# Reading a minibinder's interface with ribosomal protein bL9

An arginine stands on a helix of the target, the bacterial large ribosomal subunit protein bL9, offering both a long stem to lean against and a charged tip to pair with. Beside it lies a hydrophobic patch, and farther along the helix comes a run of charged side chains.

The target sequence is: MRVILTEEVPKLGAAGDVVSVKAGYGRNYLLPTGKAMLATESRVRQVEHQRRVIEEKERKRVGGLQELAKSVAGVDLTFEALAGDEGKLFGSVTNVDIAGRLAEQGFDVERRKVLLREPIKRVGEHEVTIRLHRDVQFPVQVVVVAADAPEPEPVDDFVDPDDLPSTEEDDA

The 67-residue minibinder starts as: SDEARDEAAYAGLSAQEIMFLRFLRSLQRRLIRKYGEMLEEDRRELKAFFNRLIEEEAEEFRRARRQ

Folding the sequences together gives this model.
């Protein structure tokens, strides 16, 4: 006989599972104790159908998000920001800024999906995780460059060790 | 609320029949928990499905009792 478990039954299943049991076990234990109910074929079919509908909808949505992730991974996330000494930004680059750049390029990614533990405050390359879904998350590179109006002068002619004899370690 | 709607559906039902309707609601809650990031419209549709199923089952139980 087929029954729907109303609670967890060891070795049989969890609450909500449709299980086949020996008629005596169902009729003399599971049903009288309220641990299961008779599953009509029509009711089981309706519930299983609805479960499949939700699963298929979520599978398609996750697949679409995976395709979006491939496209977002190719987006240029280079930010120009005013920086002071040692590459420290006067401001910061936040998840709002990253989401805004993605929106400018046609990708509707909410700022809360951009996982940034703290605002970016230095120039350079930063790895940021985007989590579109529990099952769809991926790293992107965010590059921050200094936005300088004047051309910076080389600091090496100030106290320049580079005027040492030529071919010193090519300054690697 | 779902609790108030369900309590109204329980009118005139046996304890075993009420337990079956509560089980149906628990299935809905388990699906919502499992797919907790589903779209809001999908969540509403799922709730509407179970609301209809619970009311239809309650009416079938009442009809069977009258016969």

All structures and binding changes here come from computer prediction, with nothing measured in the lab. Substitutions are always in the binder, and each mutant is compared with the parent sequence, meaning the best design up to that point.

## L24V, Y35R and E57D

Where does this mutant land relative to the parent sequence? Below it, by prediction. In the parent, the binder's loop residue Tyr35 lies against target Ile54, Glu55 and Glu58, its Glu57 pairs with target Arg43, and its Leu24 grazes target Val47. The mutant cannot be placed reliably, so no single substitution can be blamed.

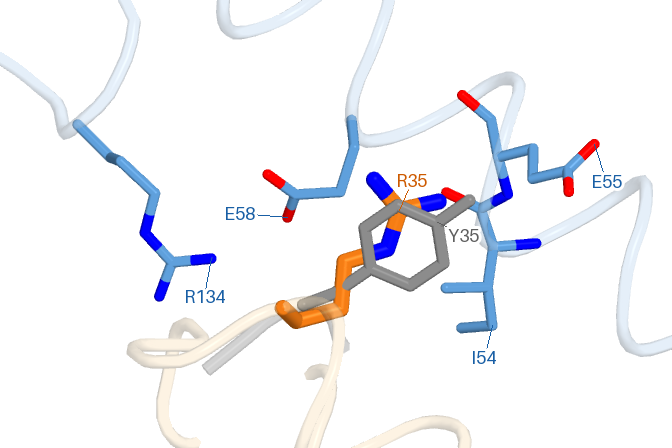
Y35R is overlaid on the parent's pose near target Ile54, Glu55 and Glu58, with the old side chain gray, the new one orange and target residues blue. These views use one predicted model apiece and draw its polar contacts as dashes; the description keeps to bonds found in a majority of the models.

## E57W

Is E57W predicted to bind more tightly or more loosely? More loosely. Glu57, on binder helix 3, forms a salt bridge with target Arg43. Tryptophan removes the charge and adds a bulky ring, either of which might explain why no dependable pose emerges.

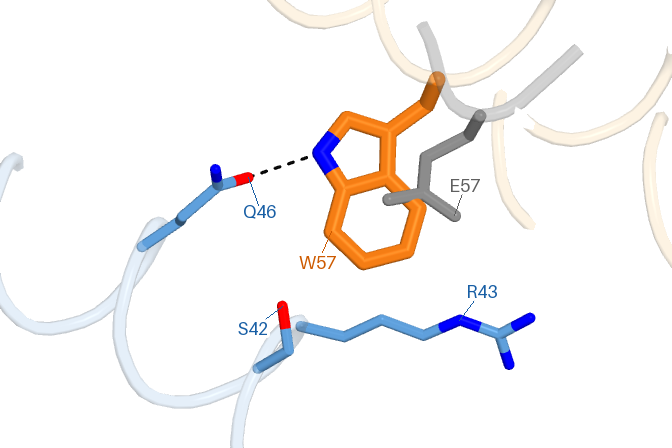
E57W is shown with target Ser42, Arg43 and Gln46.

## F49Y

With F49Y, would you expect a stronger or weaker binder? Weaker, as modelled. Phe49 of binder helix 3 rests on target Gln46 and Gln50. Tyrosine adds only a hydroxyl, yet the binder's placement becomes uncertain, and the contacts do not say why.

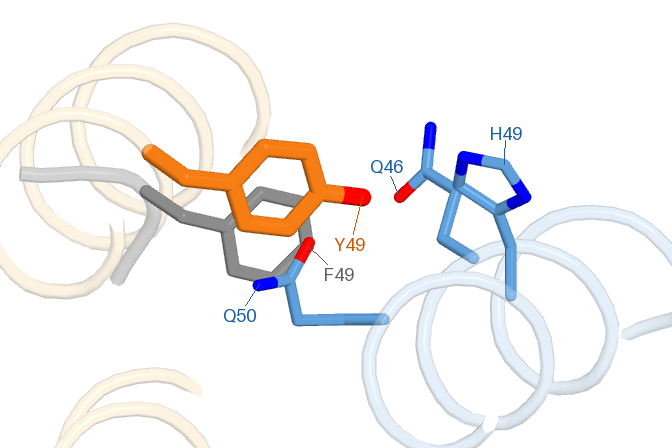
F49Y is shown with target Gln46, His49 and Gln50.

## M19Y

Would M19Y weaken binding or strengthen it? Probably neither, as the predictions are roughly equal. Met19 on binder helix 2 touches target Met37, and tyrosine keeps that contact while also reaching target Thr6. The extra reach brings no clear benefit, so methionine stays.

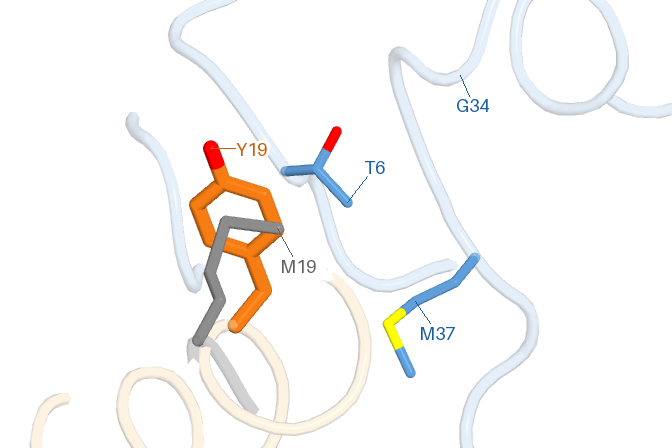
M19Y is shown with target Thr6, Gly34 and Met37.

## Y35A, E37D and L39D

Does this mutant lose or gain affinity? It loses predicted affinity. In the parent's loop, Tyr35 covers part of the target helix, Glu37 hydrogen-bonds to target Arg61 and Arg134, and Leu39 leans on that same Arg61. The substitutions remove a ring, shorten an acid and charge a hydrophobic position. With no trustworthy pose, their effects cannot be separated.

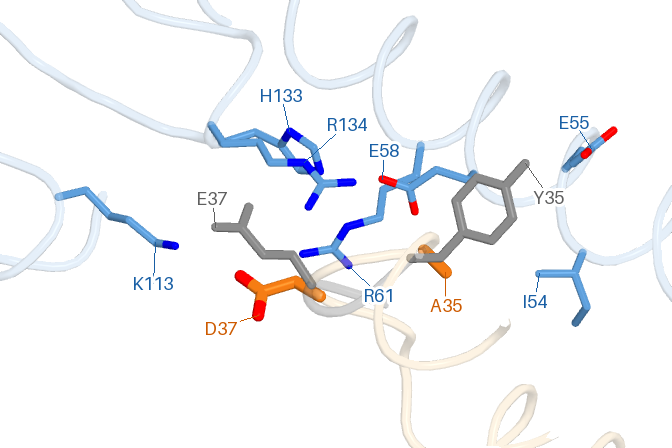
E37D and Y35A are shown with target Ile54, Glu55, Arg61 and Arg134.

## F23W

Where does F23W rank against the parent sequence? Above it, by prediction. Phe23 on binder helix 2 sits against target Ile4 and Gly16. Tryptophan keeps both, reaches target Val18 and hydrogen-bonds to the Gly16 backbone. Its larger ring and its NH donor, which phenylalanine lacks, plausibly suit a hydrophobic patch with an available carbonyl. F23W is carried forward.

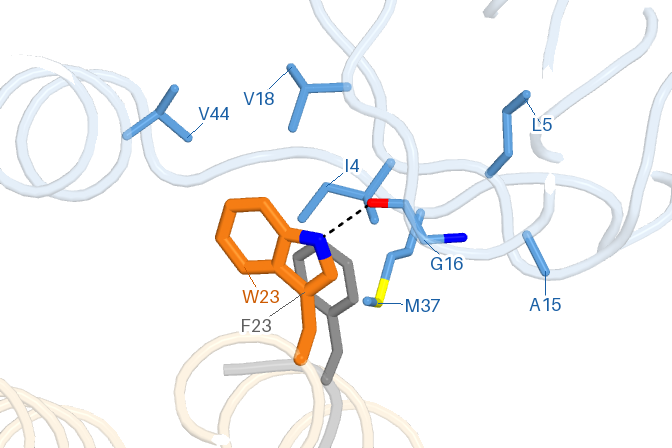
F23W is shown with target Ile4, Gly16 and Val18.

## F20N

Does F20N tighten or loosen the modelled binding? It loosens it. Binder Phe20 nestles against target Ile4 and Met37, whereas the small, polar asparagine only brushes Met37. Binder Met19 also loses target Thr6 and Met37, and binder Trp23 loses target Ile4, suggesting that the phenyl ring helps seat its neighbours.

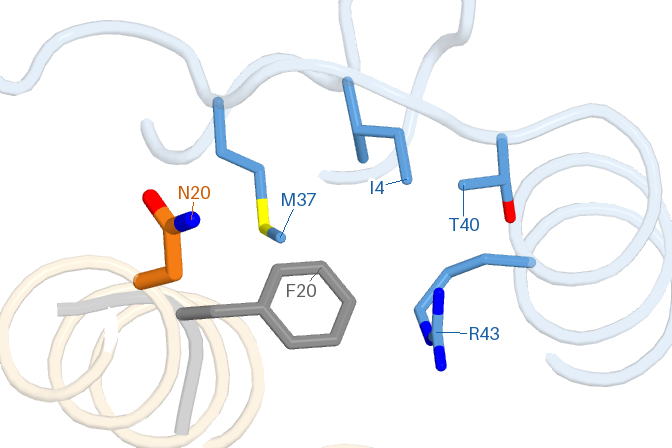
F20N is shown with target Ile4, Met37, Thr40 and Arg43.

## E37V, L53F and E57D

Would you call this combination stronger or weaker? Far weaker, in the prediction. Valine cannot reproduce the salt bridge from binder Glu37 to target Arg131, and binder Leu53 and Glu57 both normally touch target Arg43. Disturbing both regions may be too much, though the mutant gives no reliable structure to check.

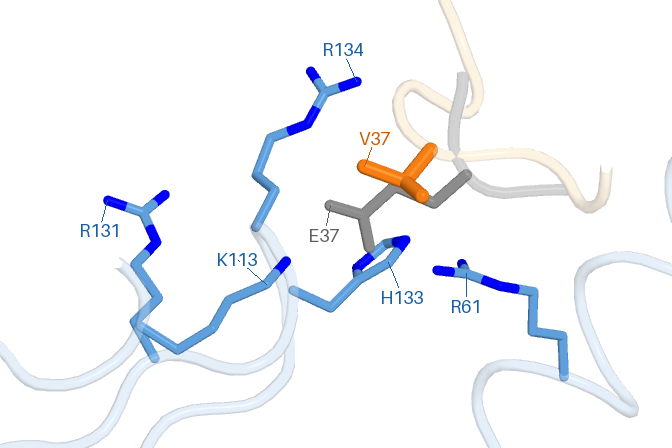
E37V is shown with target Arg61, Arg131, His133 and Arg134.

## M19R, L46A and F49N

Would these substitutions weaken or strengthen predicted binding? Weaken it, most likely. Binder Arg19 keeps target Thr6 but gives up Met37. On binder helix 3, Ala46 meets target Ile54 in place of Gln50, and Asn49 keeps target Gln50 but loses Gln46 and Val47. Contacts come and go elsewhere too, but reduced hydrophobic coverage is a reasonable explanation.

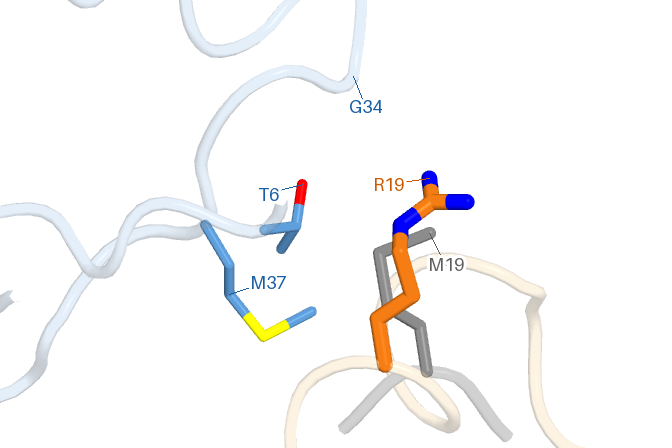
M19R is shown with target Thr6, Gly34 and Met37.

## L39D

Does L39D gain or lose computed affinity? It loses a great deal. Binder Leu39 lies against target Arg61, so an acid might seem a natural partner, yet no credible pose results. Leucine probably uses the arginine's hydrocarbon stem, which a short, charged aspartate would cover poorly.

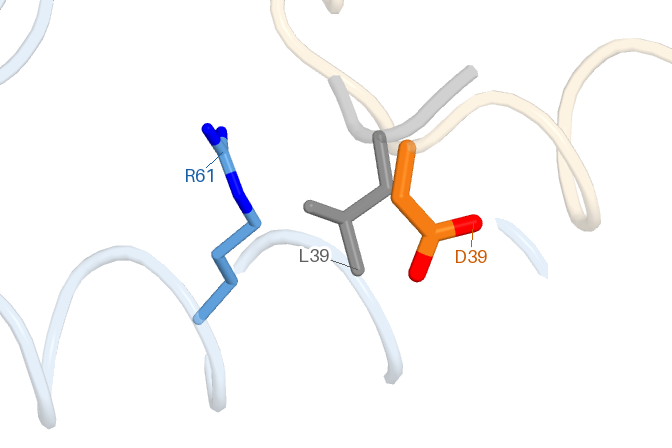
L39D is shown with target Arg61.

## E56G

Where does E56G fall relative to the parent sequence? It is predicted to fall below. Binder Glu56 forms a salt bridge with target Arg43, while glycine makes no lasting contact, and binder Phe49 also slips off target Val47. Both the lost charge pair and glycine's tendency to loosen helices could contribute.

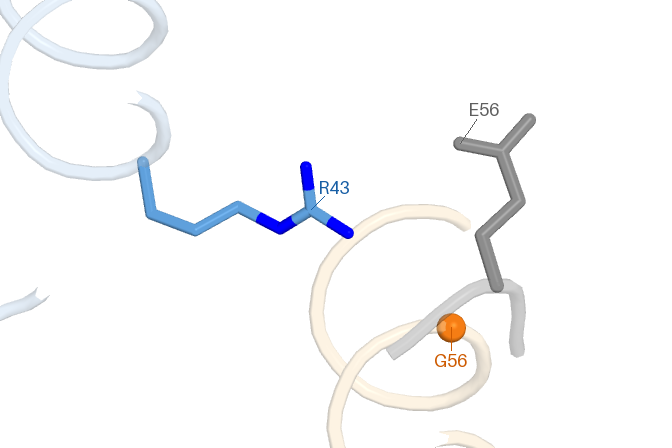
E56G is shown with target Arg43.

## A4E, Q16E and M38R

Should this mutant hold the target more tightly or more loosely? Much more loosely, as computed. In the parent, binder Ala4 has no stable target contact, Gln16 skims target Met37, and binder Met38 rests on target Glu58. Arginine could pair with that glutamate, but target Lys57 and Arg61 might repel it. This remains a guess, since the changes come together and the pose is unresolved.

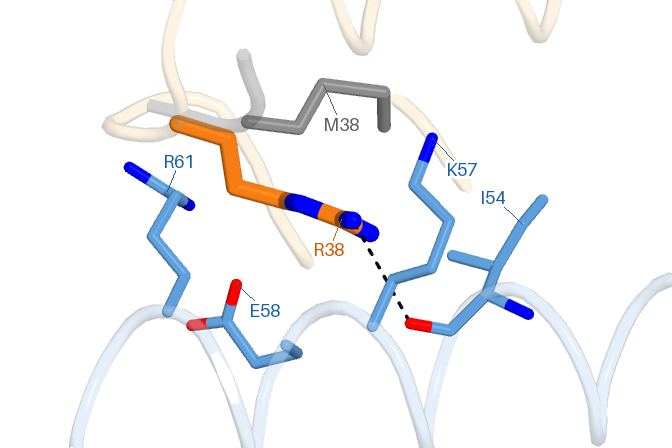
M38R is shown with target Ile54, Lys57, Glu58 and Arg61.

## L27W

Does L27W make a stronger or weaker binder? A stronger one, by prediction. Leu27 on binder helix 2 touches target Val47, and tryptophan extends to target Arg51 as well. Aromatic rings often lie favourably against arginine, which may help here. Binder Phe20 also gains target Ala39 and Arg43, and binder Trp23 gains target Met37. L27W joins the parent sequence.

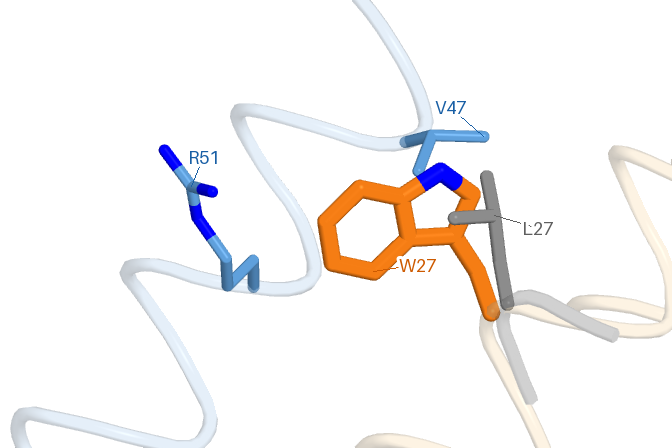
L27W is shown with target Val47 and Arg51.

## Q16W, F49Q and L53N

Would this trio bind more weakly or more strongly? Far more weakly, the prediction says. Binder Phe49 and Leu53 together cover target Arg43, Gln46 and Gln50, while binder Gln16 only grazes target Ala36 and Met37. Polar amides may spoil the hydrophobic face of helix 3, but without a settled pose the added tryptophan cannot be excused.

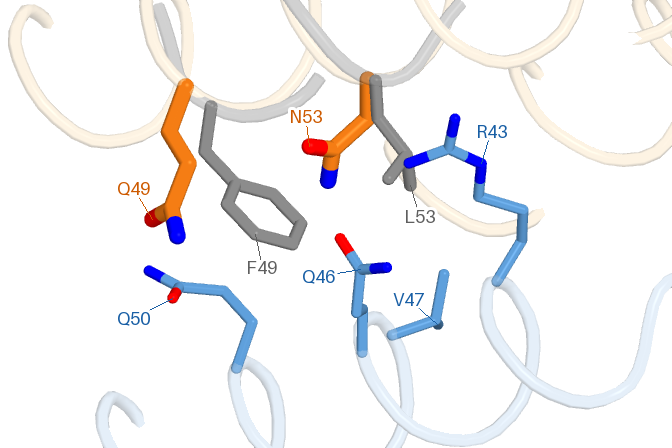
L53N and F49Q are overlaid on the parent's pose near target Arg43, Gln46, Val47 and Gln50.

## F49Y alongside binder Trp23 and Trp27

Does F49Y lose or gain affinity in this newer parent? It loses predicted affinity. Binder Tyr49 keeps target Gln50 and trades packing against target Gln46 for a hydrogen bond to its backbone. Meanwhile binder Phe20, Leu53 and Glu57 each lose an interaction. Accommodating the hydroxyl seems to cost more than the new bond repays.

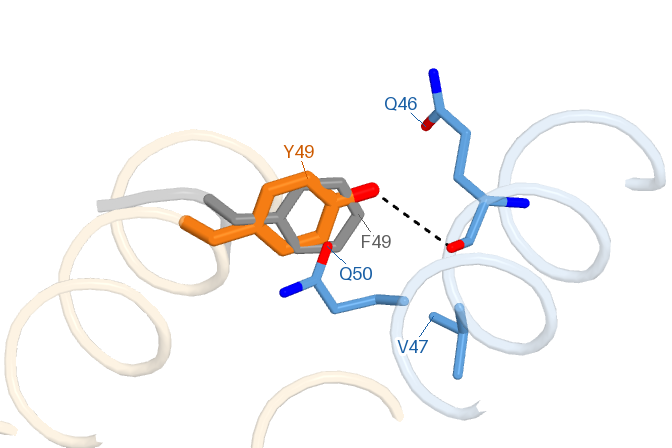
F49Y is shown with target Gln46, Val47 and Gln50.

## G36W

Where does G36W stand against the parent sequence? On par, as modelled. Gly36 in the binder's loop scarcely reaches target Arg134, whereas tryptophan lies against it. There appears to be room for bulk but little reward, and the substitution is not kept.

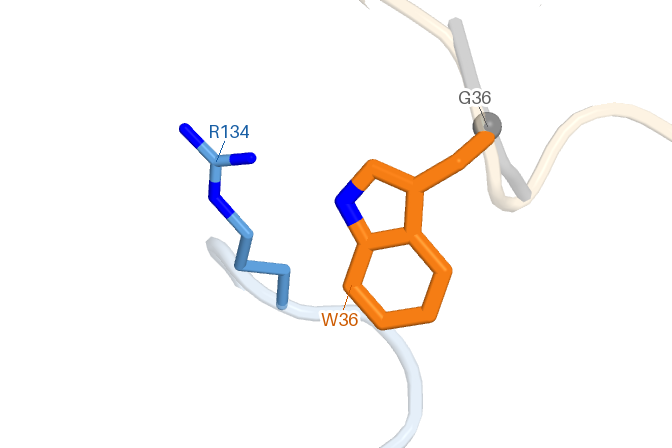
G36W is shown with target Arg134.

## W27E, G36P and E57Q

Is this mutant expected to bind more tightly or more loosely? More tightly. Binder Glu27 still touches target Val47 and now forms a salt bridge with target Arg51. Binder Pro36 rests on target Arg134 and may stiffen the loop. Binder Gln57 stays against target Thr40 and Arg43, losing its hydrogen bond to the former and replacing the salt bridge to the latter with a hydrogen bond.

Elsewhere, binder Trp23 gains target Val47, and binder Arg30 pairs with target Asp17. No substitution can claim the credit alone, and all three are carried forward.

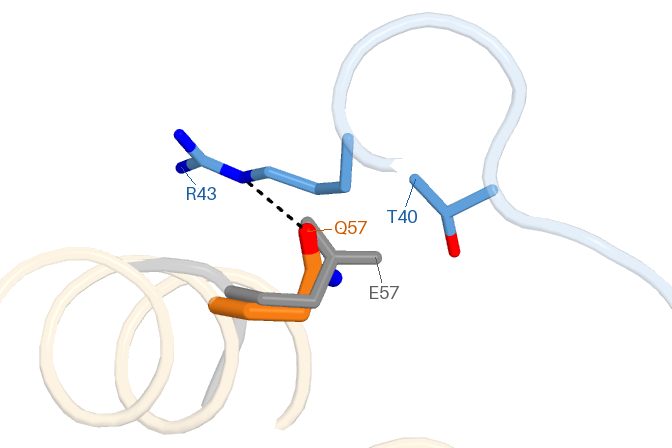
E57Q is shown with target Thr40 and Arg43.

## W23F, E27L and P36E

Would you judge this mutant stronger or weaker? Weaker, by prediction. Binder Phe23 retains only target Ile4 and Met37, giving up tryptophan's wider reach and its bond to target Gly16. Binder Leu27 keeps target Val47 but cannot pair with Arg51. A new salt bridge from binder Glu36 to target Arg134, with other gains around the loop, apparently fails to compensate.

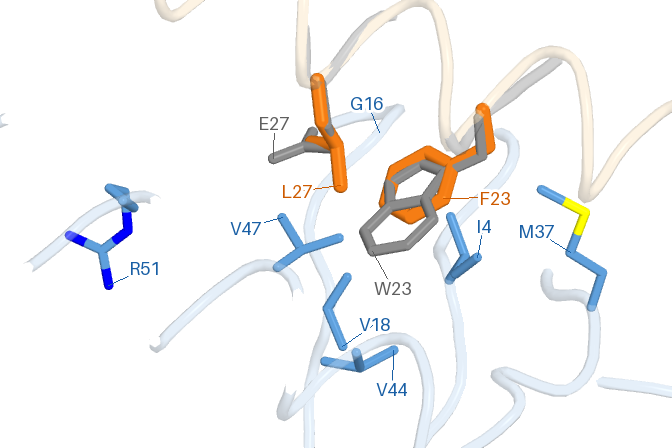
W23F and E27L are shown with target Ile4, Gly16, Met37, Val47 and Arg51.

## Y35H

Would Y35H bind more weakly or more strongly? Probably neither, with the computed result about equal. Binder His35 keeps target Ile54 and Glu58 but loses Glu55, and binder Arg30 parts from target Asp17. A smaller ring seems sufficient, but it offers no advantage, so tyrosine stays.

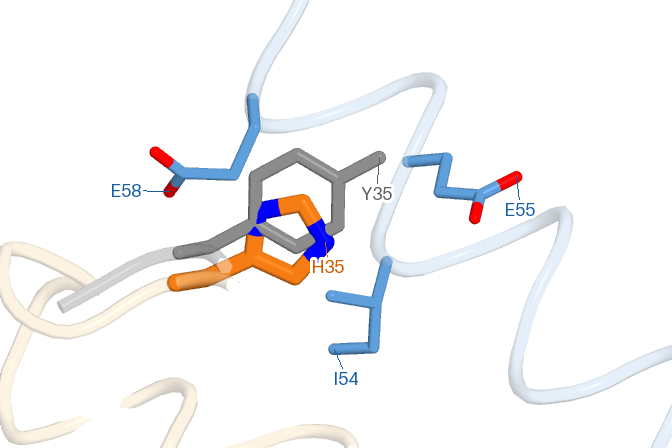
Y35H is shown with target Ile54, Glu55 and Glu58.

## What bL9 asks of a binder

The best design overall carries F23W, L27E, G36P and E57Q relative to the start, and its predicted binding is far better.

Its sequence is: SDEARDEAAYAGLSAQEIMFLRWLRSEQRRLIRKYPEMLEEDRRELKAFFNRLIEEQAEEFRRARRQ

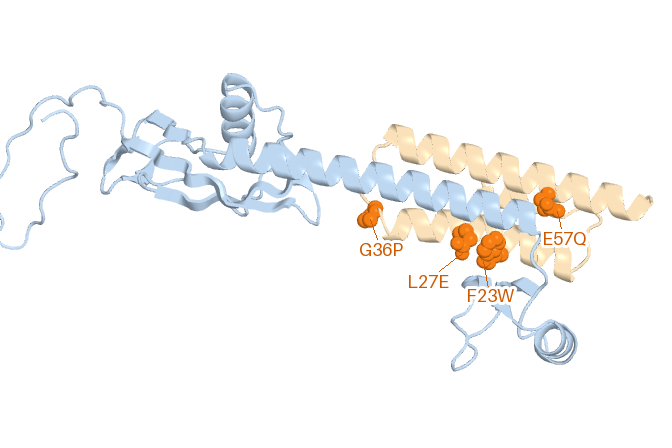
The final complex is shown with the target pale blue, the binder pale orange and the side chains that differ from the start as orange spheres.

On binder helix 2, the predictions favor aromatic rings over the target's hydrophobic patch around Ile4 and Val44. Binder Phe20 and Trp23 provide them, and the tryptophan also bonds to the backbone of target Gly16. Binder position 27 does best when it engages both Val47 and Arg51 of the target, as tryptophan or, in the combination tested, glutamate.

On binder helix 3, they favor phenylalanine at 49 and glutamate at 56, with Leu53 and a glutamine or glutamate at 57 also meeting target Arg43. In the binder's loop, they favor Leu39 against target Arg61. Keeping binder Glu37 and a ring at 35 looks prudent, although these are only ever removed alongside other changes.

The predictions argue against asparagine at binder position 20, aspartate at 39, tyrosine at 49, glycine at 56 and tryptophan at 57, and they give no clear reward for a large ring at 19 or 36.